How do you cover a greasy patch on a protein without stranding the polar groups around it? The target here, a STAS domain-containing protein from an unclassified Rhizobium, poses that problem with helices that display leucine, valine and isoleucine beside charged and hydrogen-bonding side chains.

The target's sequence is: MSGKAMKKLSLEKILDLNEASALHGKLMSMRGSDLAIDGSAVERCGALCIQVLMSASKTWEQEKLSFKFSNISDALVKTMQLIGVNHEMMLAKESKQ

The first working design is an 85-residue minibinder: MPIEFRERFLSKNIREVYLRHLDLSTLIDIDKKKDSVDITFVAESNGRRVVMRVKVPAKEYSVEAVDELNIEFMRILREKGISLN

Folding the sequences together gives this model.
């Protein structure tokens, strides 16, 4: 199902504890549209921001909209692996409609 | 209307995050003292509670240090069967 304009979000280099509220706000302002996330610039990401991204992924899934990483940095993948989050889940693989 | 993510400050030094799809609440309490900082991580999920407390010298405190400790806390939760997936 498509028909909603795709939006893009470029993640900041540092997604630390203090950035979680801003990241959440950006994601909530983009609800209602397919979203492509460029995570290539991320040099460090804290667990709180991963929780925000996971929550957003579920919100988009529940609304039947695409939530995909178009790019993801090695640093971001490494953090996800350390805490047991499969980055492939965050890529929003082709889901059954 | 259900909220998948809620971040709130219960005081200026306490942050709580709730993930609805996992029924998981995590809380970070940063208590800065004269020469040290006490950092407490609490998670509650499905009637289980996990706590990690760390004391760091004030000179070694940073937001990055809290982030690294929180990553370790998440690894502990995973080892105890509380998955973020």
């Amino acid at each position: 199902m498509s028909g909603k304009a795709m939006k893009k979000l470029s993640l900041e280099k540092i997604l630390d504890l203090n950035e979680a509220s801003a990241l959440h706000g950006k994601l909530m302002s983009m609800r209602g549209s397919d979203l492509a996330i460029d995570g290539s610039a991320v040099e460090r990401c804290g667990a709180l921001c991963i929780q925000v991204l996971m929550s957003a992924s579920k919100t988009w899934e529940q609304e039947k909209l695409s939530f995909k990483f178009s790019n993801i940095s090695d640093a971001l993948v490494k953090t996800m692996q350390l805490i047991g989050v499969n980055h492939e889940m965050m890529l929003a693989k082709e889901s059954k409609q | 209307m259900p909220i998948e993510f809620r971040e709130r400050f219960l005081s200026k030094n306490i942050r709580e995050v709730y993930l609805r799809h996992l029924d998981l609440s995590t809380l970070i309490d940063i208590d800065k003292k004269k020469d040290s900082v006490d950092i407490t991580f609490v998670a509650e999920s499905n009637g289980r509670r996990v706590v990690m407390r760390v004391k760091v010298p004030a000179k070694e405190y940073s937001v990055e240090a809290v982030d690294e400790l929180n990553i370790e806390f998440m690894r502990i939760l995973r080892e105890k069967g509380i998955s973020l997936n």

Each variant makes substitutions in the working design and replaces it only by doing better. All structures and outcomes here are computed predictions, plausible but untested by experiment.

Is the D67->S/L84->Q variant predicted to be worse at binding than the working design? The binder's helical D67 forms a salt bridge with target R44 and a hydrogen bond to the backbone of target L17, while its loop residue L84 rests against the target's M54, I83 and V85. Yes, it is predicted to be far worse. No reliable bound arrangement emerges, so the cause could be the lost charge, the lost hydrophobic side chain, or both.

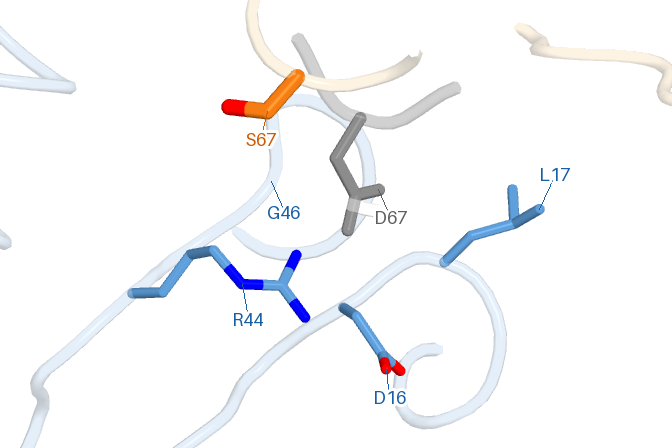
D67->S is overlaid on the earlier pose, with the old side chain gray, the new one orange, and target D16, L17, R44 and G46 blue. Each close-up shows one of several predicted models, with close polar atoms joined by dashes; some don't hold up in repeat predictions, and the text doesn't count them.

What does F5->E/E64->Q do to complex formation? F5, on the binder's first strand, lies against target H24, V52 and S55, and E64, on its helix, touches target R44. Complex formation is predicted to be disfavoured. Q64 still reaches R44, but E5 finds no lasting partner. Glutamate probably suits this partly nonpolar surface poorly, though neutralizing position 64 may also hurt.

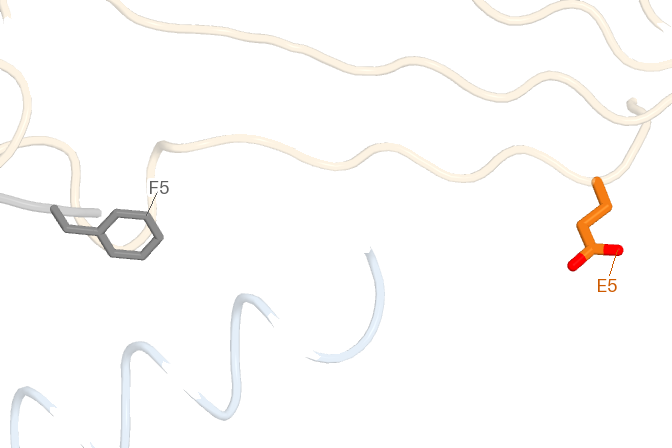
F5->E is shown with the old binder laid onto the new pose.

Would F5->A/E64->W improve on the working design? This removes the same ring from target H24, V52 and S55, and the same acid from beside target R44. No, the prediction is a step backward. A5 makes no stable contact, W64 spreads over target D16, R44 and C45, and the binder shifts, losing its D67 salt bridge. Either the missing ring or the new bulk could be responsible.

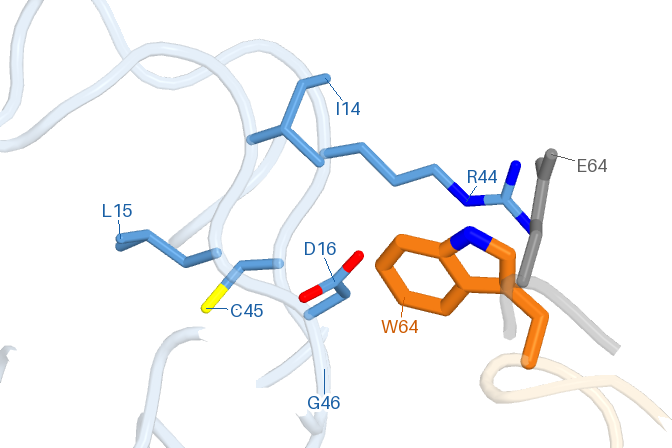
E64->W is shown near target D16, R44 and C45.

Is E7->Q/D67->M expected to weaken binding? E7, on the binder's first strand, hydrogen-bonds to target S21, and D67 links target R44 and the L17 backbone. Yes, predicted binding is much worse, with no dependable pose. Methionine cannot reproduce aspartate's polar interactions, and a second collapse involving D67 points toward that residue, although neither variant changes it alone.

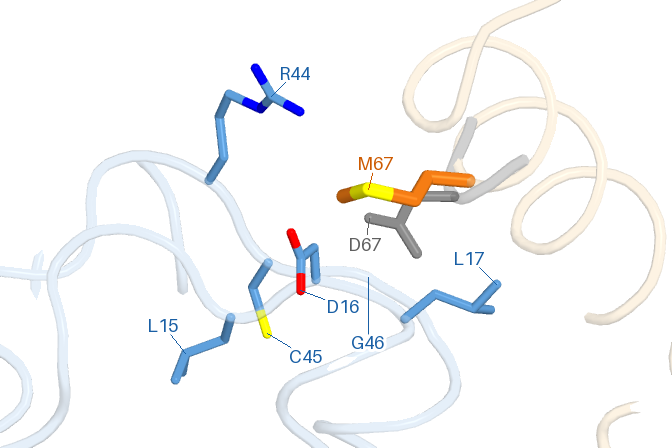
D67->M is shown among target D16, L17, R44 and G46.

How does R15->Y/V63->I affect complex formation? R15, on the binder's second strand, hydrogen-bonds to target N18 and the L17 backbone, while helical V63 touches target D16, L17 and N18. The complex is predicted to be favoured, and this becomes the working design. Y15 keeps a hydrogen bond to N18 and leans on target L17 and L48, and I63 keeps valine's partners. Fuller coverage of the leucines may explain the gain, which belongs to the pair.

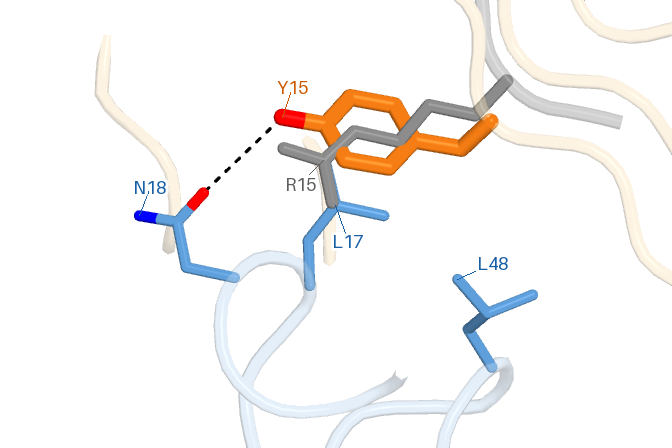
R15->Y is shown beside target L17, N18 and L48.

Is I3->V/I63->N an improvement? I3, in the binder's opening loop, now touches target S55, and I63 covers target D16, L17 and N18. No, it is a predicted setback. V3 makes a backbone hydrogen bond to target T59, and N63 hydrogen-bonds to D16 but lets go of N18. The new bonds apparently do not repay the loss of nonpolar surface.

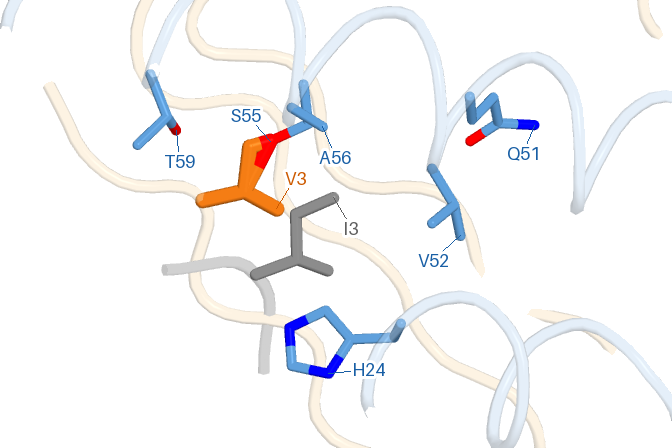
I3->V is shown with target residues including H24, S55, A56 and T59.

Is N70->R/I71->Y predicted to bind less well than the working design? On the binder's helix, N70 only grazes target A47, L48 and Q51, while I71 nestles against target T79, L82 and I83. Yes, it is expected to bind far less well. With no trustworthy pose there are no new contacts to read, but two larger side chains may crowd the helix off the target.

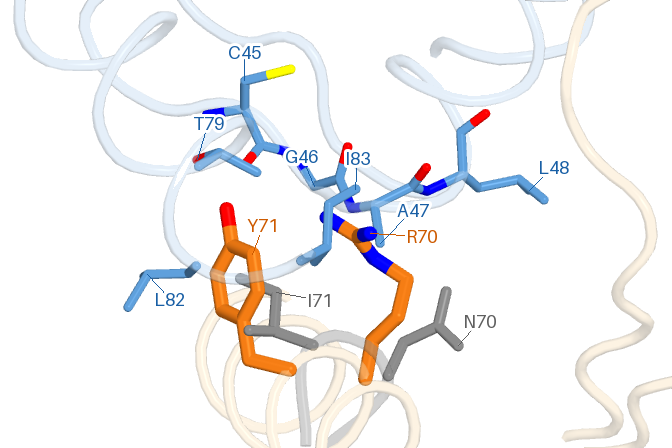
N70->R/I71->Y is overlaid on the earlier pose near target A47, L48, T79, L82 and I83.

What happens to the complex with V17->W/L22->G? The binder's V17, on the second strand, touches target L48, and its loop residue L22 has no regular partner. Complex formation is predicted to be favoured, so both substitutions join the working design. W17 spans target L17 and L48, and binder I3 gains target M28 and A56, while binder Y15 loses its contacts. The broad indole plausibly covers the leucines better, though glycine could contribute by relaxing the loop.

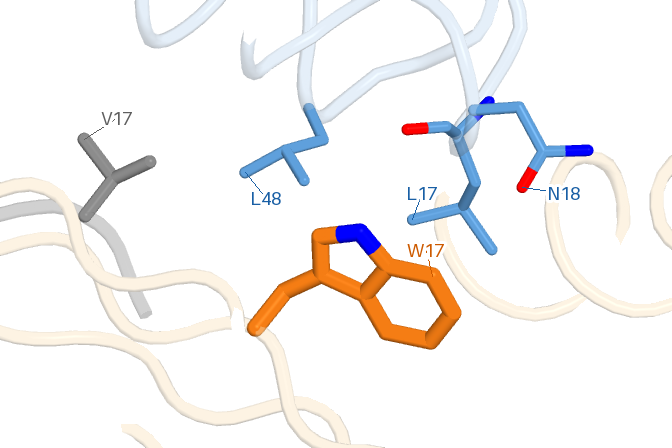
V17->W is shown by target L17, N18 and L48, with the old binder laid onto the new pose.

Is F5->L/E64->S predicted to make a better binder? F5 now sits among target A20, S21, H24, L48 and V52, and E64 still meets target R44. No, it is modelled as a step back. L5 keeps most of those neighbours but misses V52, and S64 hardly reaches R44. Leucine may underfill the site, but once again the acid at 64 disappears too.

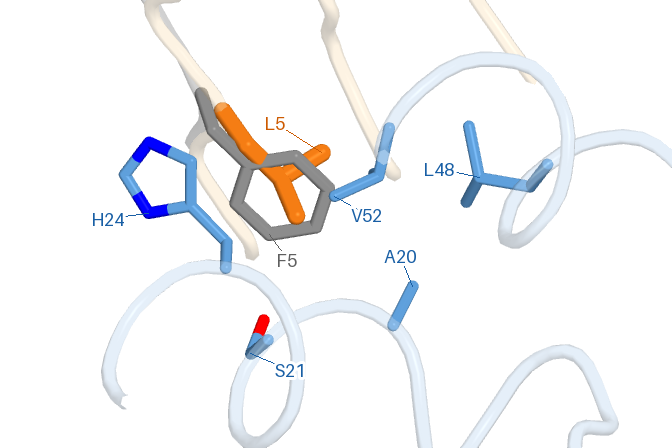
F5->L is shown amid target A20, S21, H24, L48 and V52.

Is L19->I/M74->F modelled as worse at binding? L19, on the binder's second strand, contacts target L48, Q51 and V52, and helical M74 contacts target Q51 and I83. No, predicted binding is comparable, and the working design stays. I19 keeps the same neighbours, and F74 adds target A47. Both sites seem to tolerate another hydrophobic shape.

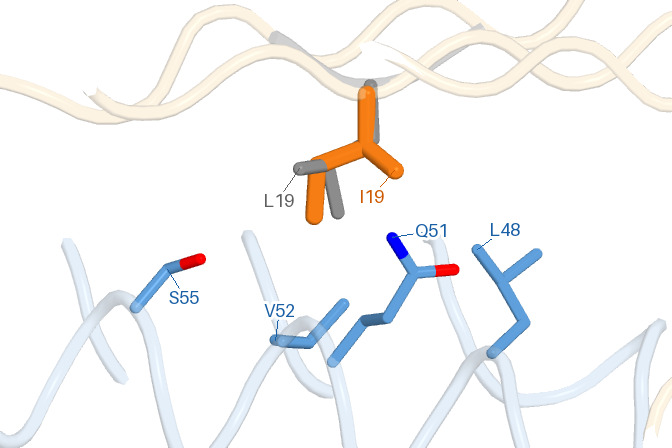
L19->I is shown against target L48, Q51, V52 and S55.

How does the complex fare with E7->F/E64->K? The binder's E7 lies against target S21, and its E64 against target R44. Formation is predicted to be less favourable. F7 finds no lasting contact, and K64 remains next to R44. Putting one positive charge beside another is a likely cost, as is losing the S21 contact.

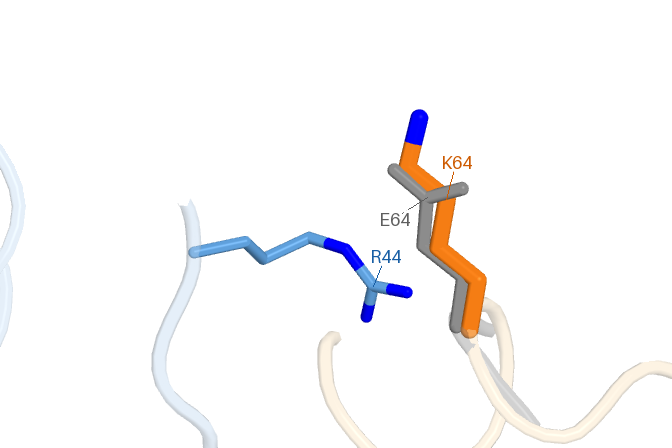
E64->K is shown next to target R44.

Is M74->Y/N85->Y a step forward? M74 touches target Q51 and I83, while N85, the binder's last residue, hydrogen-bonds to target K58 and the backbone of target G84 and N86. No, it is predicted to do worse. Y74 adds target A47 and a hydrogen bond to Q51, and Y85 trades its hydrogen bonds for packing against target M54 and K58. That trade may be a poor one, or the hydroxyl at 74 may be costly to bury.

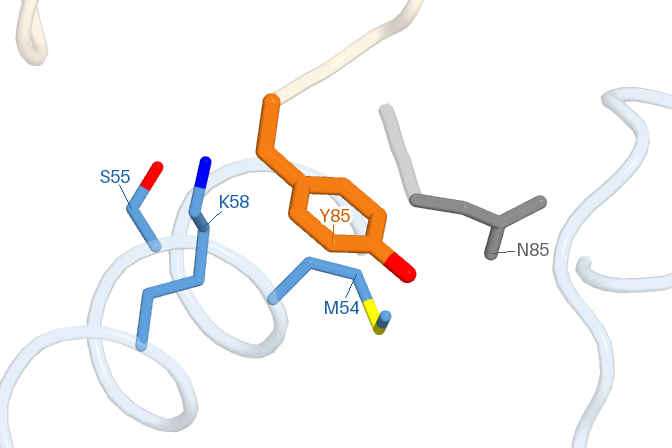
N85->Y is shown by target M54, S55 and K58, with the old binder laid onto the new pose.

Does predicted binding suffer with Y15->R/K34->E? Neither the binder's Y15 nor its loop residue K34 consistently touches the target at this point. No, the two designs are predicted to be comparable, and the variant is not kept. R15 regains a hydrogen bond to target N18. Position 15 may matter little now that W17 covers the nearby leucines.

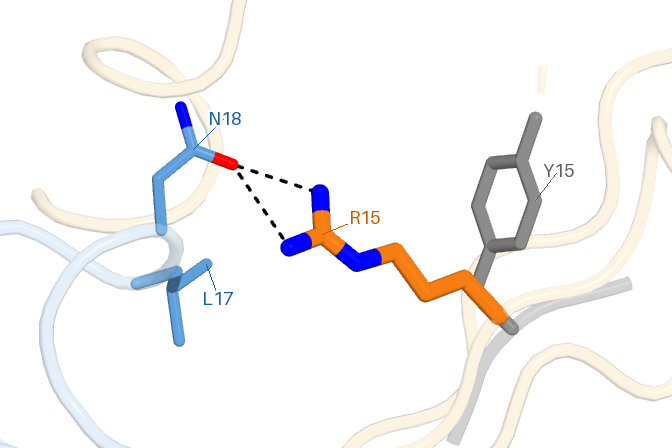
Y15->R is shown beside target L17 and N18.

What effect does Y15->R/L19->I have on complex formation? The binder's Y15 remains without a steady partner, and L19 rests on target L48, Q51 and V52. Formation is predicted to be essentially unaffected, so the working design stands. R15 again bonds to target N18 and I19 preserves leucine's contacts, suggesting that both positions allow some latitude.

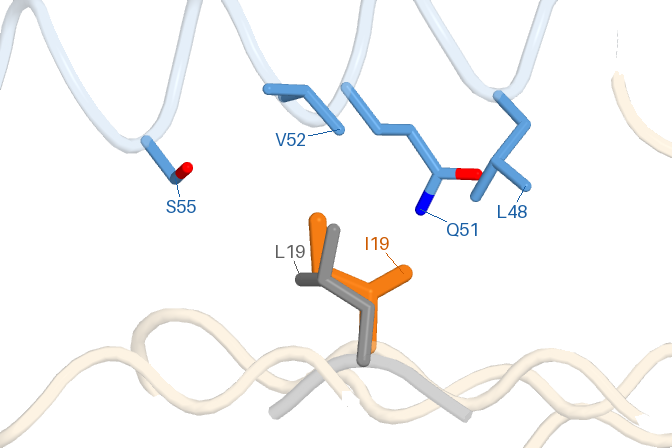
L19->I is shown in this variant with target L48, Q51, V52 and S55.

Would E64->D/M74->F do better than the working design? On the binder's helix, E64 meets target R44, and M74 meets target Q51 and I83. No, the prediction is roughly equal, and neither is carried forward. F74 again adds target A47. D64 forms a salt bridge with R44, but binder D67 loses its own, and D64 sits near the like-charged target D16. The gains and costs may cancel.

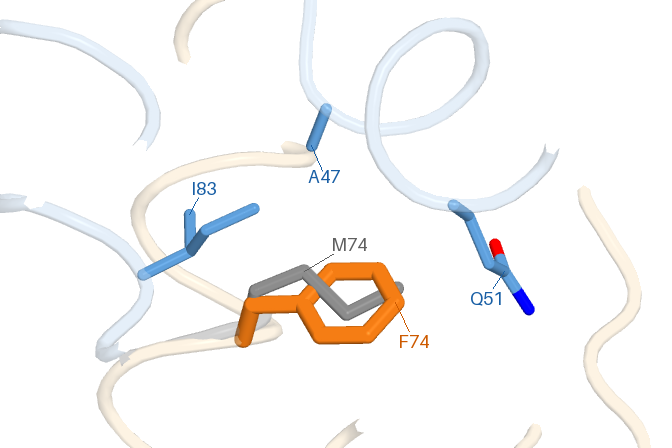
M74->F is shown against target A47, Q51 and I83.

Is M1->E/L84->A expected to be a weaker binder? The binder's M1 makes a backbone hydrogen bond to target Q62, while L84 touches target Q51 and V85 and makes a backbone hydrogen bond to target K58. Yes, it is predicted to be weaker. E1 keeps the Q62 bond, but A84 has no stable contact, making the shortened leucine the likelier cause.

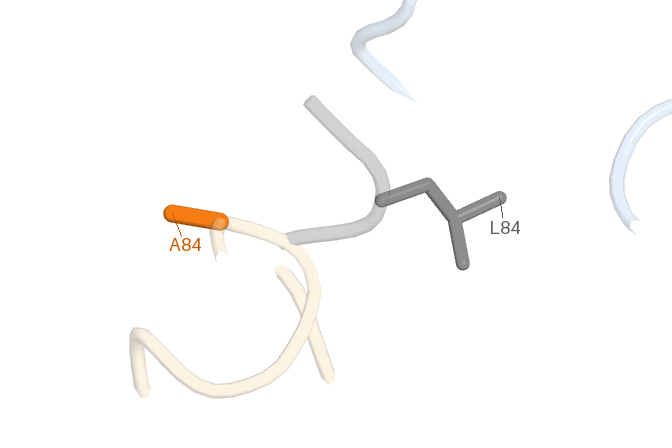
L84->A is shown with the old binder laid onto the new pose.

The best design overall carries R15->Y/V17->W/L22->G/V63->I. It has a confidently modelled interface and is predicted to be far better than the start.

Its sequence is: MPIEFRERFLSKNIYEWYLRHGDLSTLIDIDKKKDSVDITFVAESNGRRVVMRVKVPAKEYSIEAVDELNIEFMRILREKGISLN

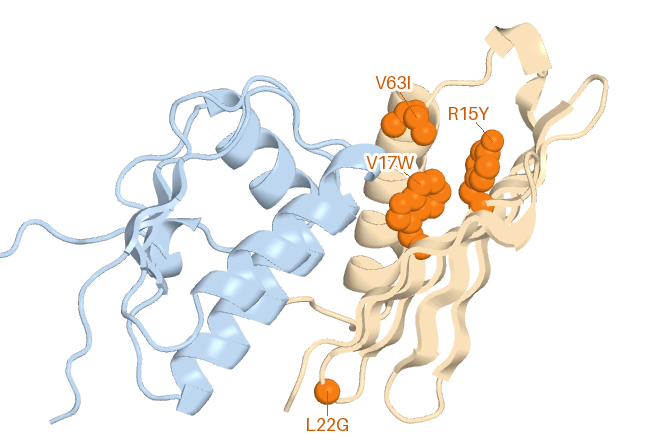
The final complex shows the target in pale blue, the binder in pale orange, and the substituted side chains as orange spheres.

So what does this target want? The predictions favour generous nonpolar coverage of its L17, L48 and V52, supplied by the binder's aromatic W17 and F5, isoleucine at 63, and leucine or isoleucine at 19. Binder I3 extends that coverage to target M28 and A56. Around target L82, I83 and V85, the favoured designs use I71, L84, and methionine or phenylalanine at 74.

At the polar margins, the predictions favour keeping the binder's D67 facing target R44 and the L17 backbone, an acid at 64, and the hydrogen-bonding N85. Position 15 accepts tyrosine or arginine once W17 is present. Because substitutions come in pairs, these individual preferences are inferences. On that evidence, avoid shrinking F5 or L84, making 63 polar or removing the acid at 64, and above all avoid replacing D67 or enlarging 70 and 71 together.